Biochemist: How does a small helical binder grip a site where hydrophobic side chains lie among charged and polar ones? It has to cover the first kind without stranding the second. The target is a nuclear transport factor 2 family protein from Actinomycetota.

Target sequence: MGPIASERDPRITVDAMLQAVNEHQLEKLAASFDADYVNETPSHPERSFRGNAQVKKNWAQIFASIPDVTARVVSSVVDGERAWVELEMSGSKIDGASFLMRGVVIFAVGEDVIRSARFYLEPVEETSGDVDAAVNRVIRSSDRDT

Starting binder: MPVVDELRELAELAEDPRLKLFGMNAVKIAKELYDSGDEDYEDFATEMLTNFIELPEELVARDRAQ

The two are predicted to dock like this:
């Protein structure tokens, strides 16, 4: 950016990646991520991984199993090189069941590729109780599970 | 592409259209990986073949739940 324009909006890179998801273009999708990409899943740390080769493997399996999968941006904000993107991912599993995930992903973009992201996406549960049940589960089940 | 050919043959024989759809999608993607020079296409196809074999139990369980 010459002396001014400053930084490129990181959402441009993220939106191009999501377009590749929606077009099911596996090579383009993987290439949107850095070769040394760092993927974090803080609620499930064992699922963390590195590298765009793994991105490609993951999405090949998703495209095979959920052939109509799409991703939609609900809202987003920019913080420097990061895009905080509220996402909905949806489709139909082979058995006819709905595939639906919602949450926020925080993408860090550098040199027009995604260098890292933190994923806070979770399956939407059709029946998991009301808010009172949810609060009760948090304050009691966590104590028992520790 | 022996593993891909095996998956394709099994998918062609599948009677359950859901299983056939999964198998044919997996073959399509494995061929795309192969054509692009991705050396992991065989590992992908092997994983999909494993899933193909296990999927009938999941479909039976879902049908019973309905």
């Amino acid at each position: 950016m010459g002396p001014i324009a400053s930084e490129r909006d990181p959402r441009i890179t993220v939106d191009a990646m999501l377009q590749a998801v929606n077009e099911h273009q596996l090579e383009k999708l993987a290439a949107s991520f850095d070769a040394d990409y760092v993927n974090e899943t803080p609620s499930h740390p064992e699922r963390s991984f590195r590298g765009n080769a793994q991105v490609k493997k993951n999405w090949a399996q998703i495209f095979a199993s959920i052939p109509d999968v799409t991703a939609r941006v609900v809202s987003s904000v920019v913080d420097g090189e990061r895009a905080w993107v509220e996402l909905e991912m949806s489709g139909s599993k082979i058995d006819g069941a709905s595939f639906l995930m919602r949450g926020v992903v925080i993408f860090a973009v550098g040199e027009d590729v995604i260098r890292s992201a933190r994923f806070y996406l979770e399956p939407v549960e059709e029946t998991s109780g009301d808010v009172d049940a949810a609060v009760n589960r948090v304050i009691r089940s966590s104590d028992r599970d520790t | 592409m022996p593993v891909v050919d095996e998956l394709r043959e099994l998918a062609e024989l599948a009677e359950d259209p859901r299983l056939k759809l999964f198998g044919m999608n997996a073959v399509k993607i494995a061929k795309e990986l192969y054509d692009s020079g991705d050396e992991d296409y065989e590992d992908f196809a092997t994983e999909m073949l494993t899933n193909f074999i296990e999927l009938p139990e999941e479909l039976v369980a879902r049908d019973r739940a309905q």

Structural biologist: The structures and binding effects here all come from evaluating computed models, with nothing measured. The binder's second and third helices face a helical stretch of the target, including Lys56, Ala60, Gln61 and Ala64, and a loop carrying Ile94 and Asp95. Each mutant is compared with the working design, initially the starting binder, and replaces it only by ranking better.

Biochemist: What happens with Arg18→Phe, Leu33→Tyr and Glu47→Asp in the binder?

Structural biologist: Predicted affinity falls steeply. Leu33, in helix 2, rests against target Leu26 and Lys56, Glu47 in helix 3 hydrogen-bonds to target Gln61, and Arg18 only grazes target Ile94. Tyrosine may be too bulky or aspartate too short, but the mutant has no reliable bound structure to tell us.

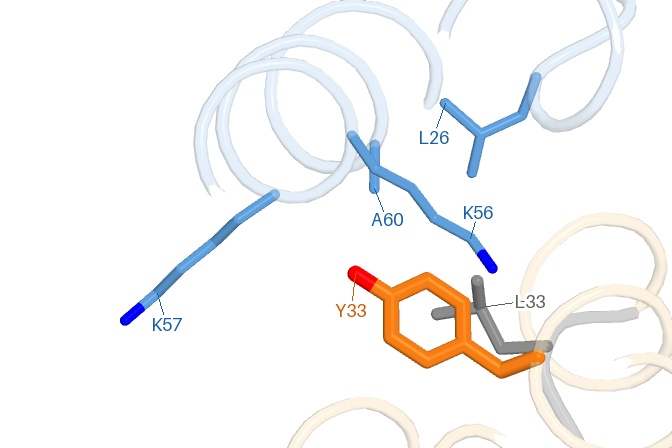
Leu33→Tyr near target Leu26 and Lys56, with the old side chain gray, the new one orange and target residues blue. Dashes in these pictures mark polar contacts in a single prediction; some don't hold up in repeat predictions, and the text doesn't count them.

Biochemist: And Arg18→Lys, Phe22→Asp and Met48→Leu?

Structural biologist: That mutant is strongly disfavored by the calculation. Phe22, in helix 2, covers target Ala64, Ser65 and Ile94, while Met48 in helix 3 lies against Gln61. Losing the ring could be costly here, though the mutant's placement is uncertain and the causes cannot be separated.

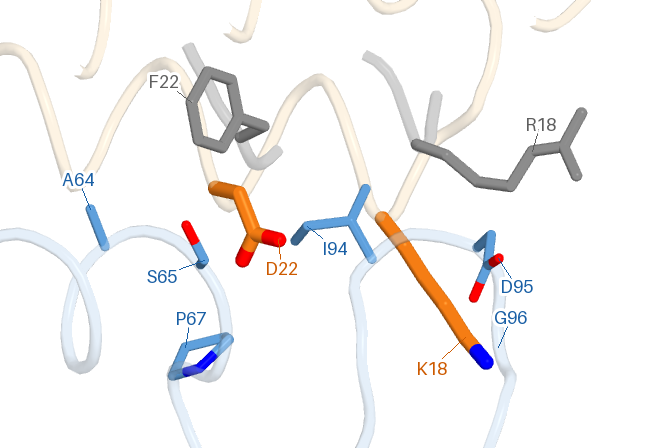
Phe22→Asp and Arg18→Lys, overlaid on the earlier pose, near target Ala64, Ser65 and Ile94.

Biochemist: What about Leu33→Asp, Asp38→Arg and Asp40→Val?

Structural biologist: It ranks far worse. Leu33 loses its hydrophobic side chain, and Asp38, in the loop between the helices, turns from a salt-bridge partner of target Lys56 into a like charge. Asp40 has no lasting contact to lose. Either of the first two could hurt, but no dependable complex emerges.

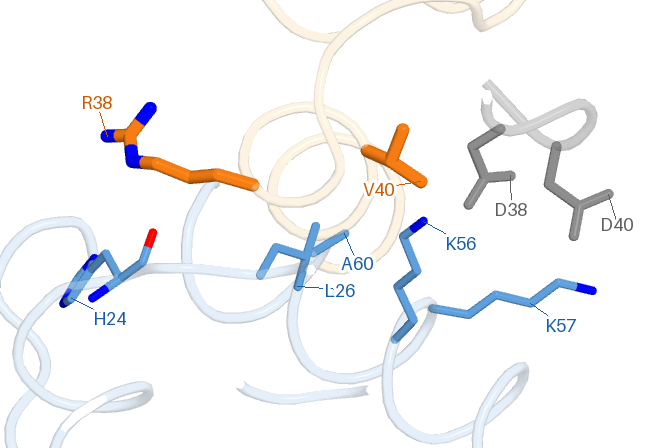
Asp38→Arg and Asp40→Val, overlaid on the earlier pose, near target Lys56 and Lys57.

Biochemist: Suppose helix 3 takes Phe44→Tyr and Arg62→Lys.

Structural biologist: Predicted affinity is essentially unchanged. Phe44 touches target Ala60 and Gln61; tyrosine stays against Ala60 and hydrogen-bonds to its backbone. Lys62 leans on target Asp95, giving up arginine's hydrogen bond to that backbone and its contact with Ala97. Gain and loss may cancel, or both may be minor.

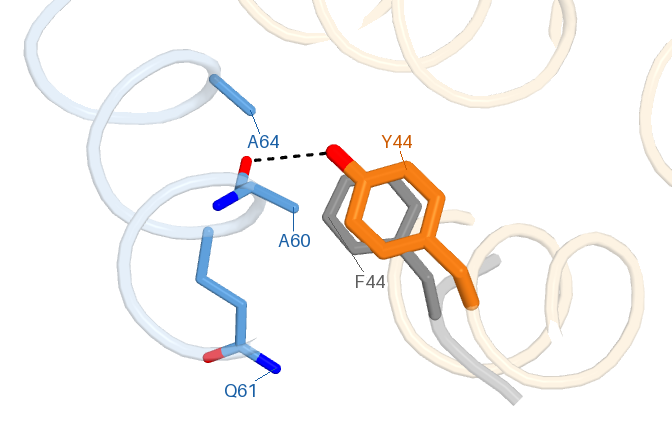
Phe44→Tyr beside target Ala60, Gln61 and Ala64.

Biochemist: How do Asp38→Tyr and Met48→Ile fare?

Structural biologist: The modelled interface deteriorates sharply. Tyrosine cannot form the salt bridge to target Lys56, and branched isoleucine may fit against Gln61 less readily than flexible methionine. Both ideas are conjecture, since the binder finds no convincing position.

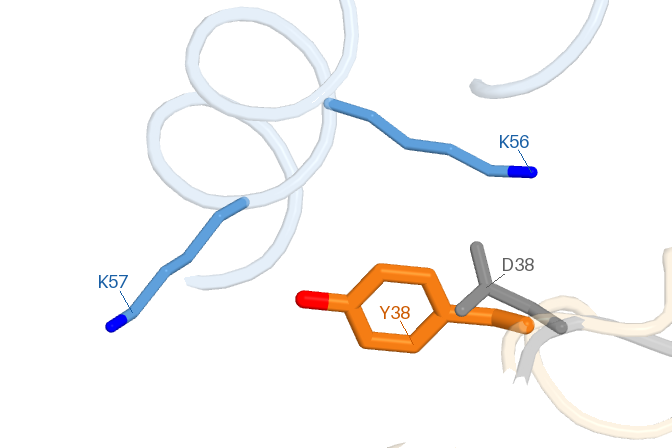
Asp38→Tyr beside target Lys56 and Lys57.

Biochemist: And Ser36→Val with Glu47→Trp?

Structural biologist: The pair ranks worse. Ser36, at the end of helix 2, hydrogen-bonds to target Glu27, as Glu47 does to Gln61. Both become larger and more hydrophobic, but the resulting structure is too uncertain to show whether that matters.

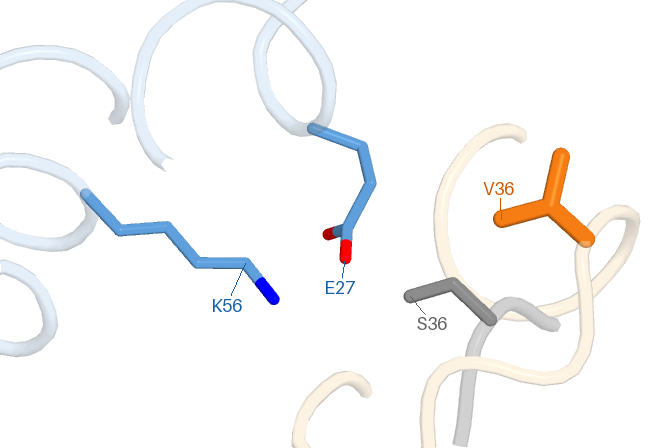
Ser36→Val beside target Glu27 and Lys56.

Biochemist: What do Arg18→Phe, Ile29→Val and Leu59→Arg do?

Structural biologist: Predicted affinity falls. Ile29, in helix 2, nestles against target Ala60, Phe63 and Ala64, and valine may underfill that space. Leu59, in helix 3, touches target Asp95, which arginine might complement, but no trustworthy arrangement appears for it or for Phe18.

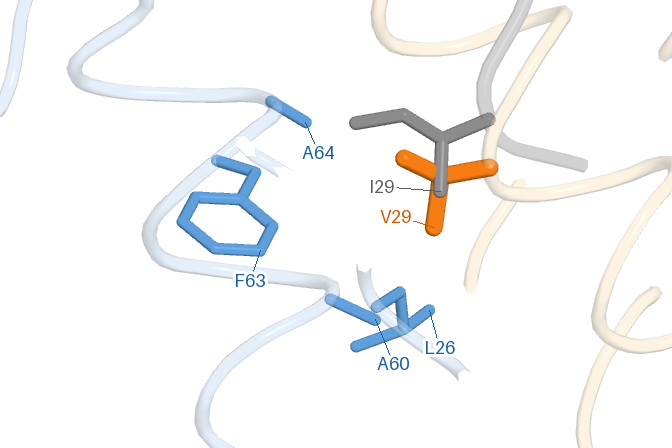
Ile29→Val among target Ala60, Phe63 and Ala64.

Biochemist: Take Leu21→Pro, Ile29→Leu and Arg62→Asp.

Structural biologist: The calculation heavily disfavors them. Leu21 only brushes target Ile94, but proline could distort helix 2. Leucine reshapes the side chain facing target Phe63, and aspartate puts negative charge where Arg62 meets target Asp95. With the binding geometry unresolved, all remain suspects.

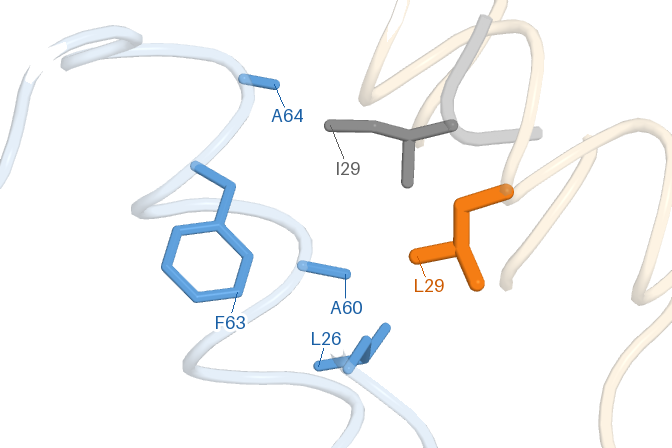
Ile29→Leu among target Ala60, Phe63 and Ala64.

Biochemist: What if Phe22→Asp is paired with Arg62→Lys?

Structural biologist: It ranks much worse, without a credible complex. Lys62 was tolerated alongside Tyr44, so suspicion falls on Asp22, which in this setting removes the aromatic cover from target Ala64 and Ile94.

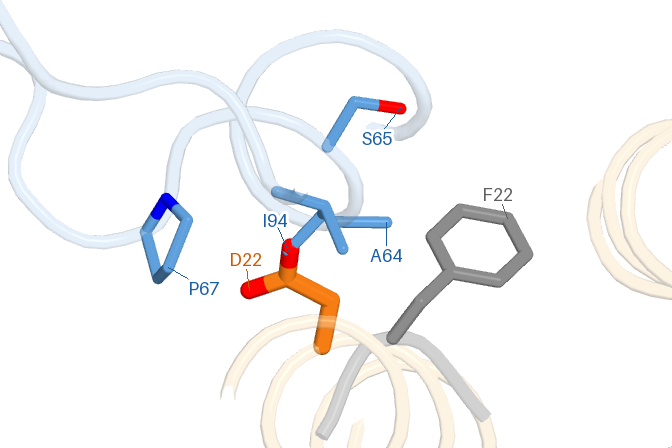
Phe22→Asp, overlaid on the earlier pose, near target Ala64, Ser65, Pro67 and Ile94.

Biochemist: And Phe22→Leu with Glu47→Tyr?

Structural biologist: The modelled interface deteriorates. Leucine remains hydrophobic but offers target Ile94 less surface, while tyrosine puts a ring where Glu47 bonds to Gln61. Neither can be placed with confidence, so the cause stays open.

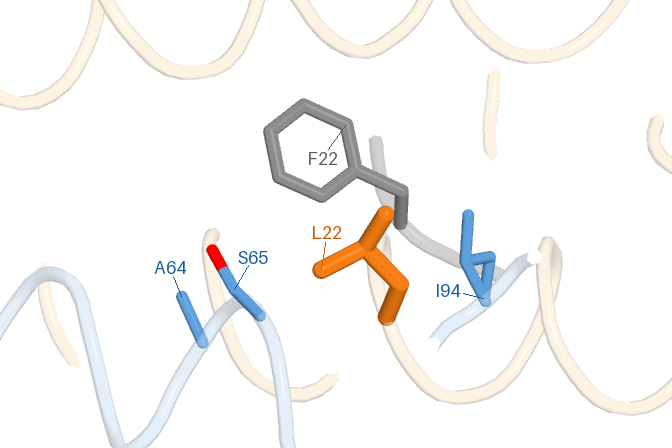
Phe22→Leu near target Ala64, Ser65 and Ile94.

Biochemist: How about Ala26→Ile, Ser36→Tyr and Glu47→Ala?

Structural biologist: The ranking hardly moves. Ile26, in helix 2, skims target Ala64 just as alanine does. Tyr36 touches target Glu27 without the hydrogen bond, and Ala47 barely reaches Gln61. Both hydrogen bonds therefore seem dispensable, at least in this combination.

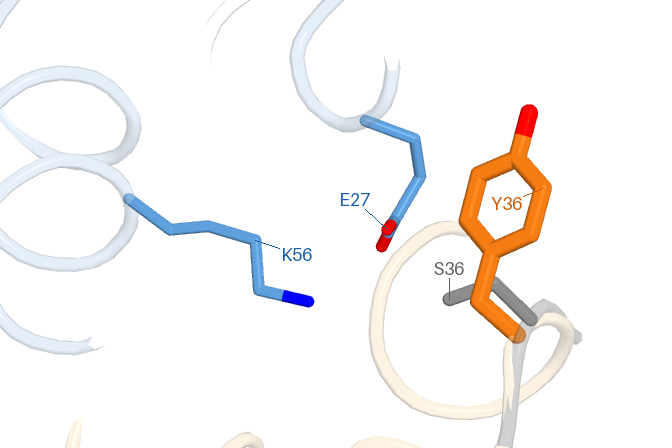
Ser36→Tyr beside target Glu27 and Lys56.

Biochemist: What comes of Leu21→Lys and Asp38→Trp?

Structural biologist: Predicted affinity holds about level. Lys21 grazes target Pro67 instead of Ile94. Trp38 trades the salt bridge for packing against target Lys56 and Lys57, whose long carbon chains can support a ring. Binder Asn25 also gains hydrogen bonds to the backbone of target Phe63 and Ala64. So losing the salt bridge need not explain the Tyr38 mutant's decline.

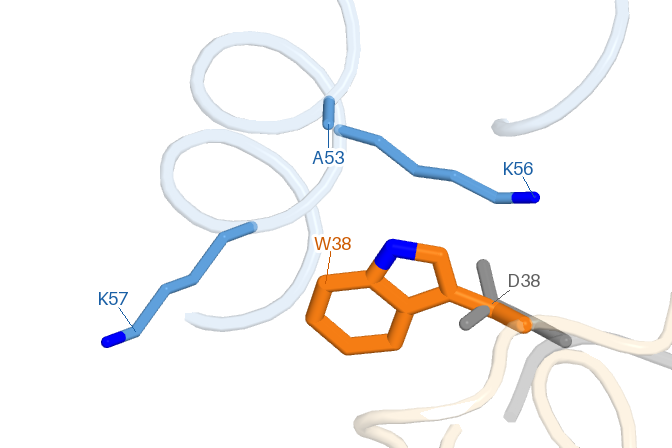
Asp38→Trp near target Ala53, Lys56 and Lys57.

Biochemist: And Ala26→Met, Glu47→Thr and Met48→Asn?

Structural biologist: These are disfavored by the calculation, and their contacts cannot be trusted. Positions 26 and 47 have accepted other substitutions, so I suspect short, polar Asn48 replaces methionine poorly against target Gln61, though nothing isolates it.

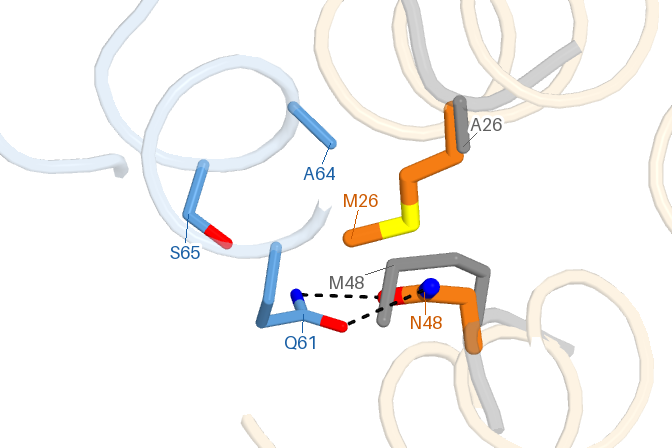
Met48→Asn and Ala26→Met near target Gln61, Ala64 and Ser65.

Biochemist: Consider Phe22→Tyr, Met48→Phe and Arg62→Lys.

Structural biologist: The mutant ranks worse. Tyr22 leaves target Ala64, keeps Ser65 and Ile94, reaches Pro67 and Lys93, and hydrogen-bonds to the backbone of Ser92 and Lys93. Phe48 moves from Gln61 to Ala64, which binder Phe44 now touches too. Lys62 again rests on Asp95, and binder Asn25 bonds to the Phe63 backbone. These plausible contacts do not explain the decline.

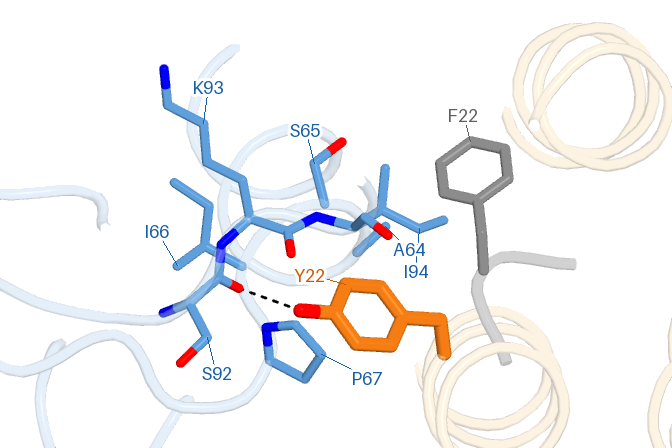
Phe22→Tyr near target Ser65, Pro67, Ser92, Lys93 and Ile94.

Biochemist: What about Leu21→Arg, Phe22→Asn and Val27→Ile, all in helix 2?

Structural biologist: Predicted affinity drops a long way, and no reliable binding mode remains. Leu21 contributes little contact and Val27 nothing steady, so losing Phe22's packing against target Ala64 and Ile94 is the likeliest cause in this background.

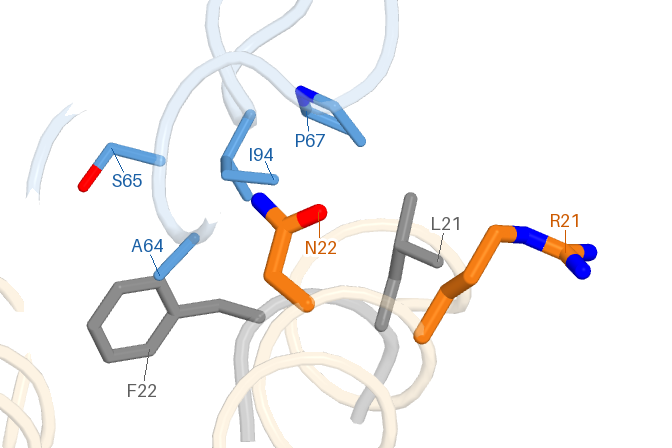
Phe22→Asn and Leu21→Arg, overlaid on the earlier pose, near target Ala64, Pro67 and Ile94.

Biochemist: And Phe22→Glu with Glu47→Gln?

Structural biologist: The modelled interface deteriorates. Glu22 hydrogen-bonds to target Ser65 and still touches Ile94, but loses Ala64. Gln47 gives up the hydrogen bond and only brushes target Lys57 and Gln61. Binder Asn25 gains a bond to the Ala64 backbone, yet the new polar contacts apparently fail to repay the losses.

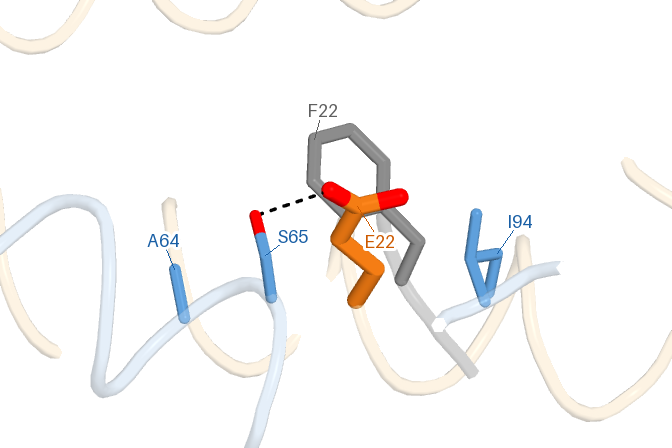
Phe22→Glu near target Ala64, Ser65 and Ile94.

Biochemist: How do Asn25→Glu, Ile29→Met and Leu59→Val rank?

Structural biologist: They rank worse. Asn25 lightly touches target Ala64 and Pro67, and glutamate lacks its side-chain hydrogen-bond donor. Methionine changes the shape against target Phe63, and valine shortens the reach toward Asp95. The complex is too ill-defined to choose among these explanations.

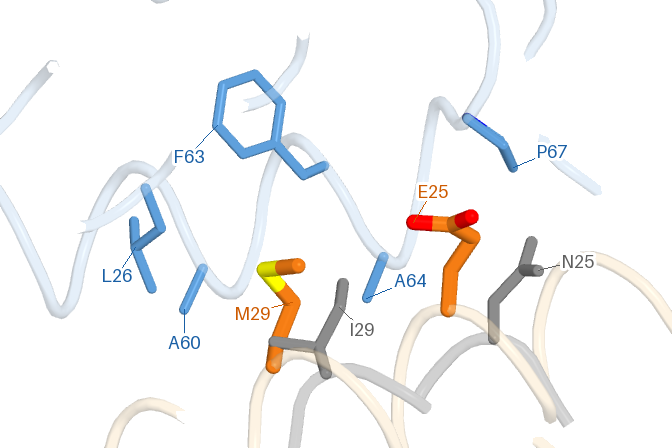
Ile29→Met and Asn25→Glu near target Ala60, Phe63, Ala64 and Pro67.

Biochemist: What happens with Ser36→Thr and Asp40→Ser?

Structural biologist: Predicted affinity rises, and this becomes the working design. Thr36 keeps serine's hydrogen bond and packing with target Glu27, while position 40, early in helix 3, still has no steady partner. An added methyl or a removed charge might help, but the contacts do not reveal why.

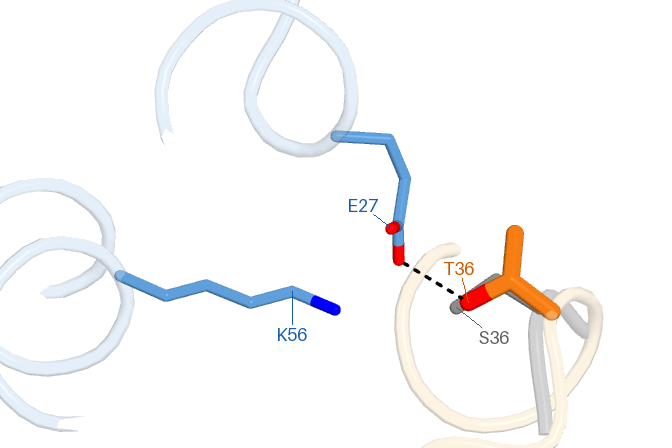
Ser36→Thr beside target Glu27 and Lys56.

Biochemist: On that background, what about Leu21→Lys, Phe22→Asp and Pro56→Phe?

Structural biologist: The mutant is strongly favored by the calculation and becomes the working design. Leu21 was resting on target Ile94, whereas Lys21 has no steady partner. Asp22 touches target Pro67 and Ile94, leaving Ala64 and Ser65. Binder Phe56, in helix 3, grazes Ile94, where proline made no lasting contact.

The whole binder also shifts. Its Asn25 hydrogen-bonds to the target Phe63 backbone, Ser40 bonds to Lys57, and Tyr41 meets Ala53. Gone are the Asp38 salt bridge, the Glu47 hydrogen bond and Phe44's contact with Ala60. The new seating may explain why Asp22 is now accommodated, but no single substitution can be credited.

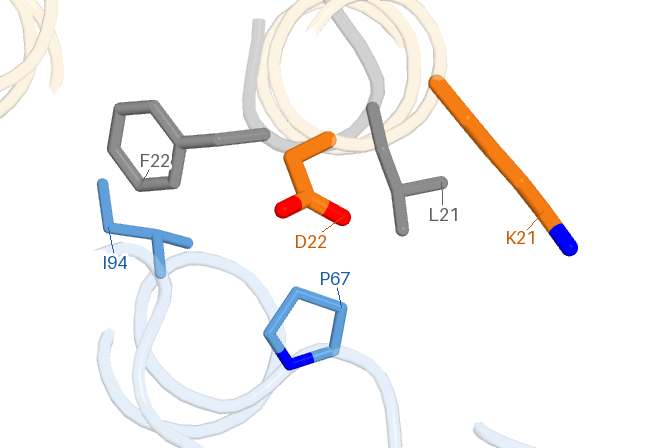
Phe22→Asp and Leu21→Lys near target Pro67 and Ile94, with the old binder overlaid on the new pose.

Biochemist: Which design is best overall?

Structural biologist: That one, carrying Leu21→Lys, Phe22→Asp, Ser36→Thr, Asp40→Ser and Pro56→Phe. It ranks far better than the start, and its interface is predicted with confidence.

Final binder: MPVVDELRELAELAEDPRLKKDGMNAVKIAKELYDTGDESYEDFATEMLTNFIELFEELVARDRAQ

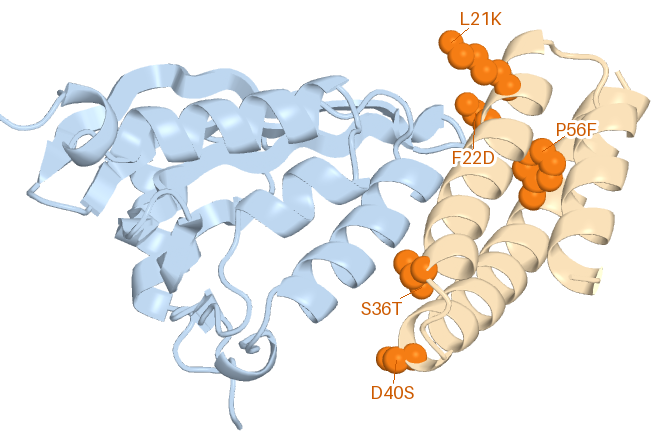
The final complex, with the target pale blue, the binder pale orange and side chains that differ from the start as orange spheres.

Biochemist: So what does this target want from a binder?

Structural biologist: The predictions favor a hydrophobic face spanning the target's helix and loop. Binder Ile29 covers target Ala60, Phe63 and Ala64, Met48 meets Ala60 and Gln61, and Phe52, Leu55 and Leu59 gather around Ile94. Leu33 and the aromatic Tyr41 and Phe44 lie along target Lys56 and Lys57. Small, neutral polar residues add hydrogen bonds, Asn25 to the Phe63 backbone and Ser40 to Lys57, while the original salt bridge appears optional.

The predictions argue against replacing Ile29, Leu33 or Met48, although those substitutions always came with others. They also discourage removing Phe22 in the original pose; aspartate there is favored only with its accompanying substitutions and the shifted binder. Extra hydrogen bonds alone do not guarantee higher predicted affinity, so preserve the packing and judge each side chain in the pose it occupies.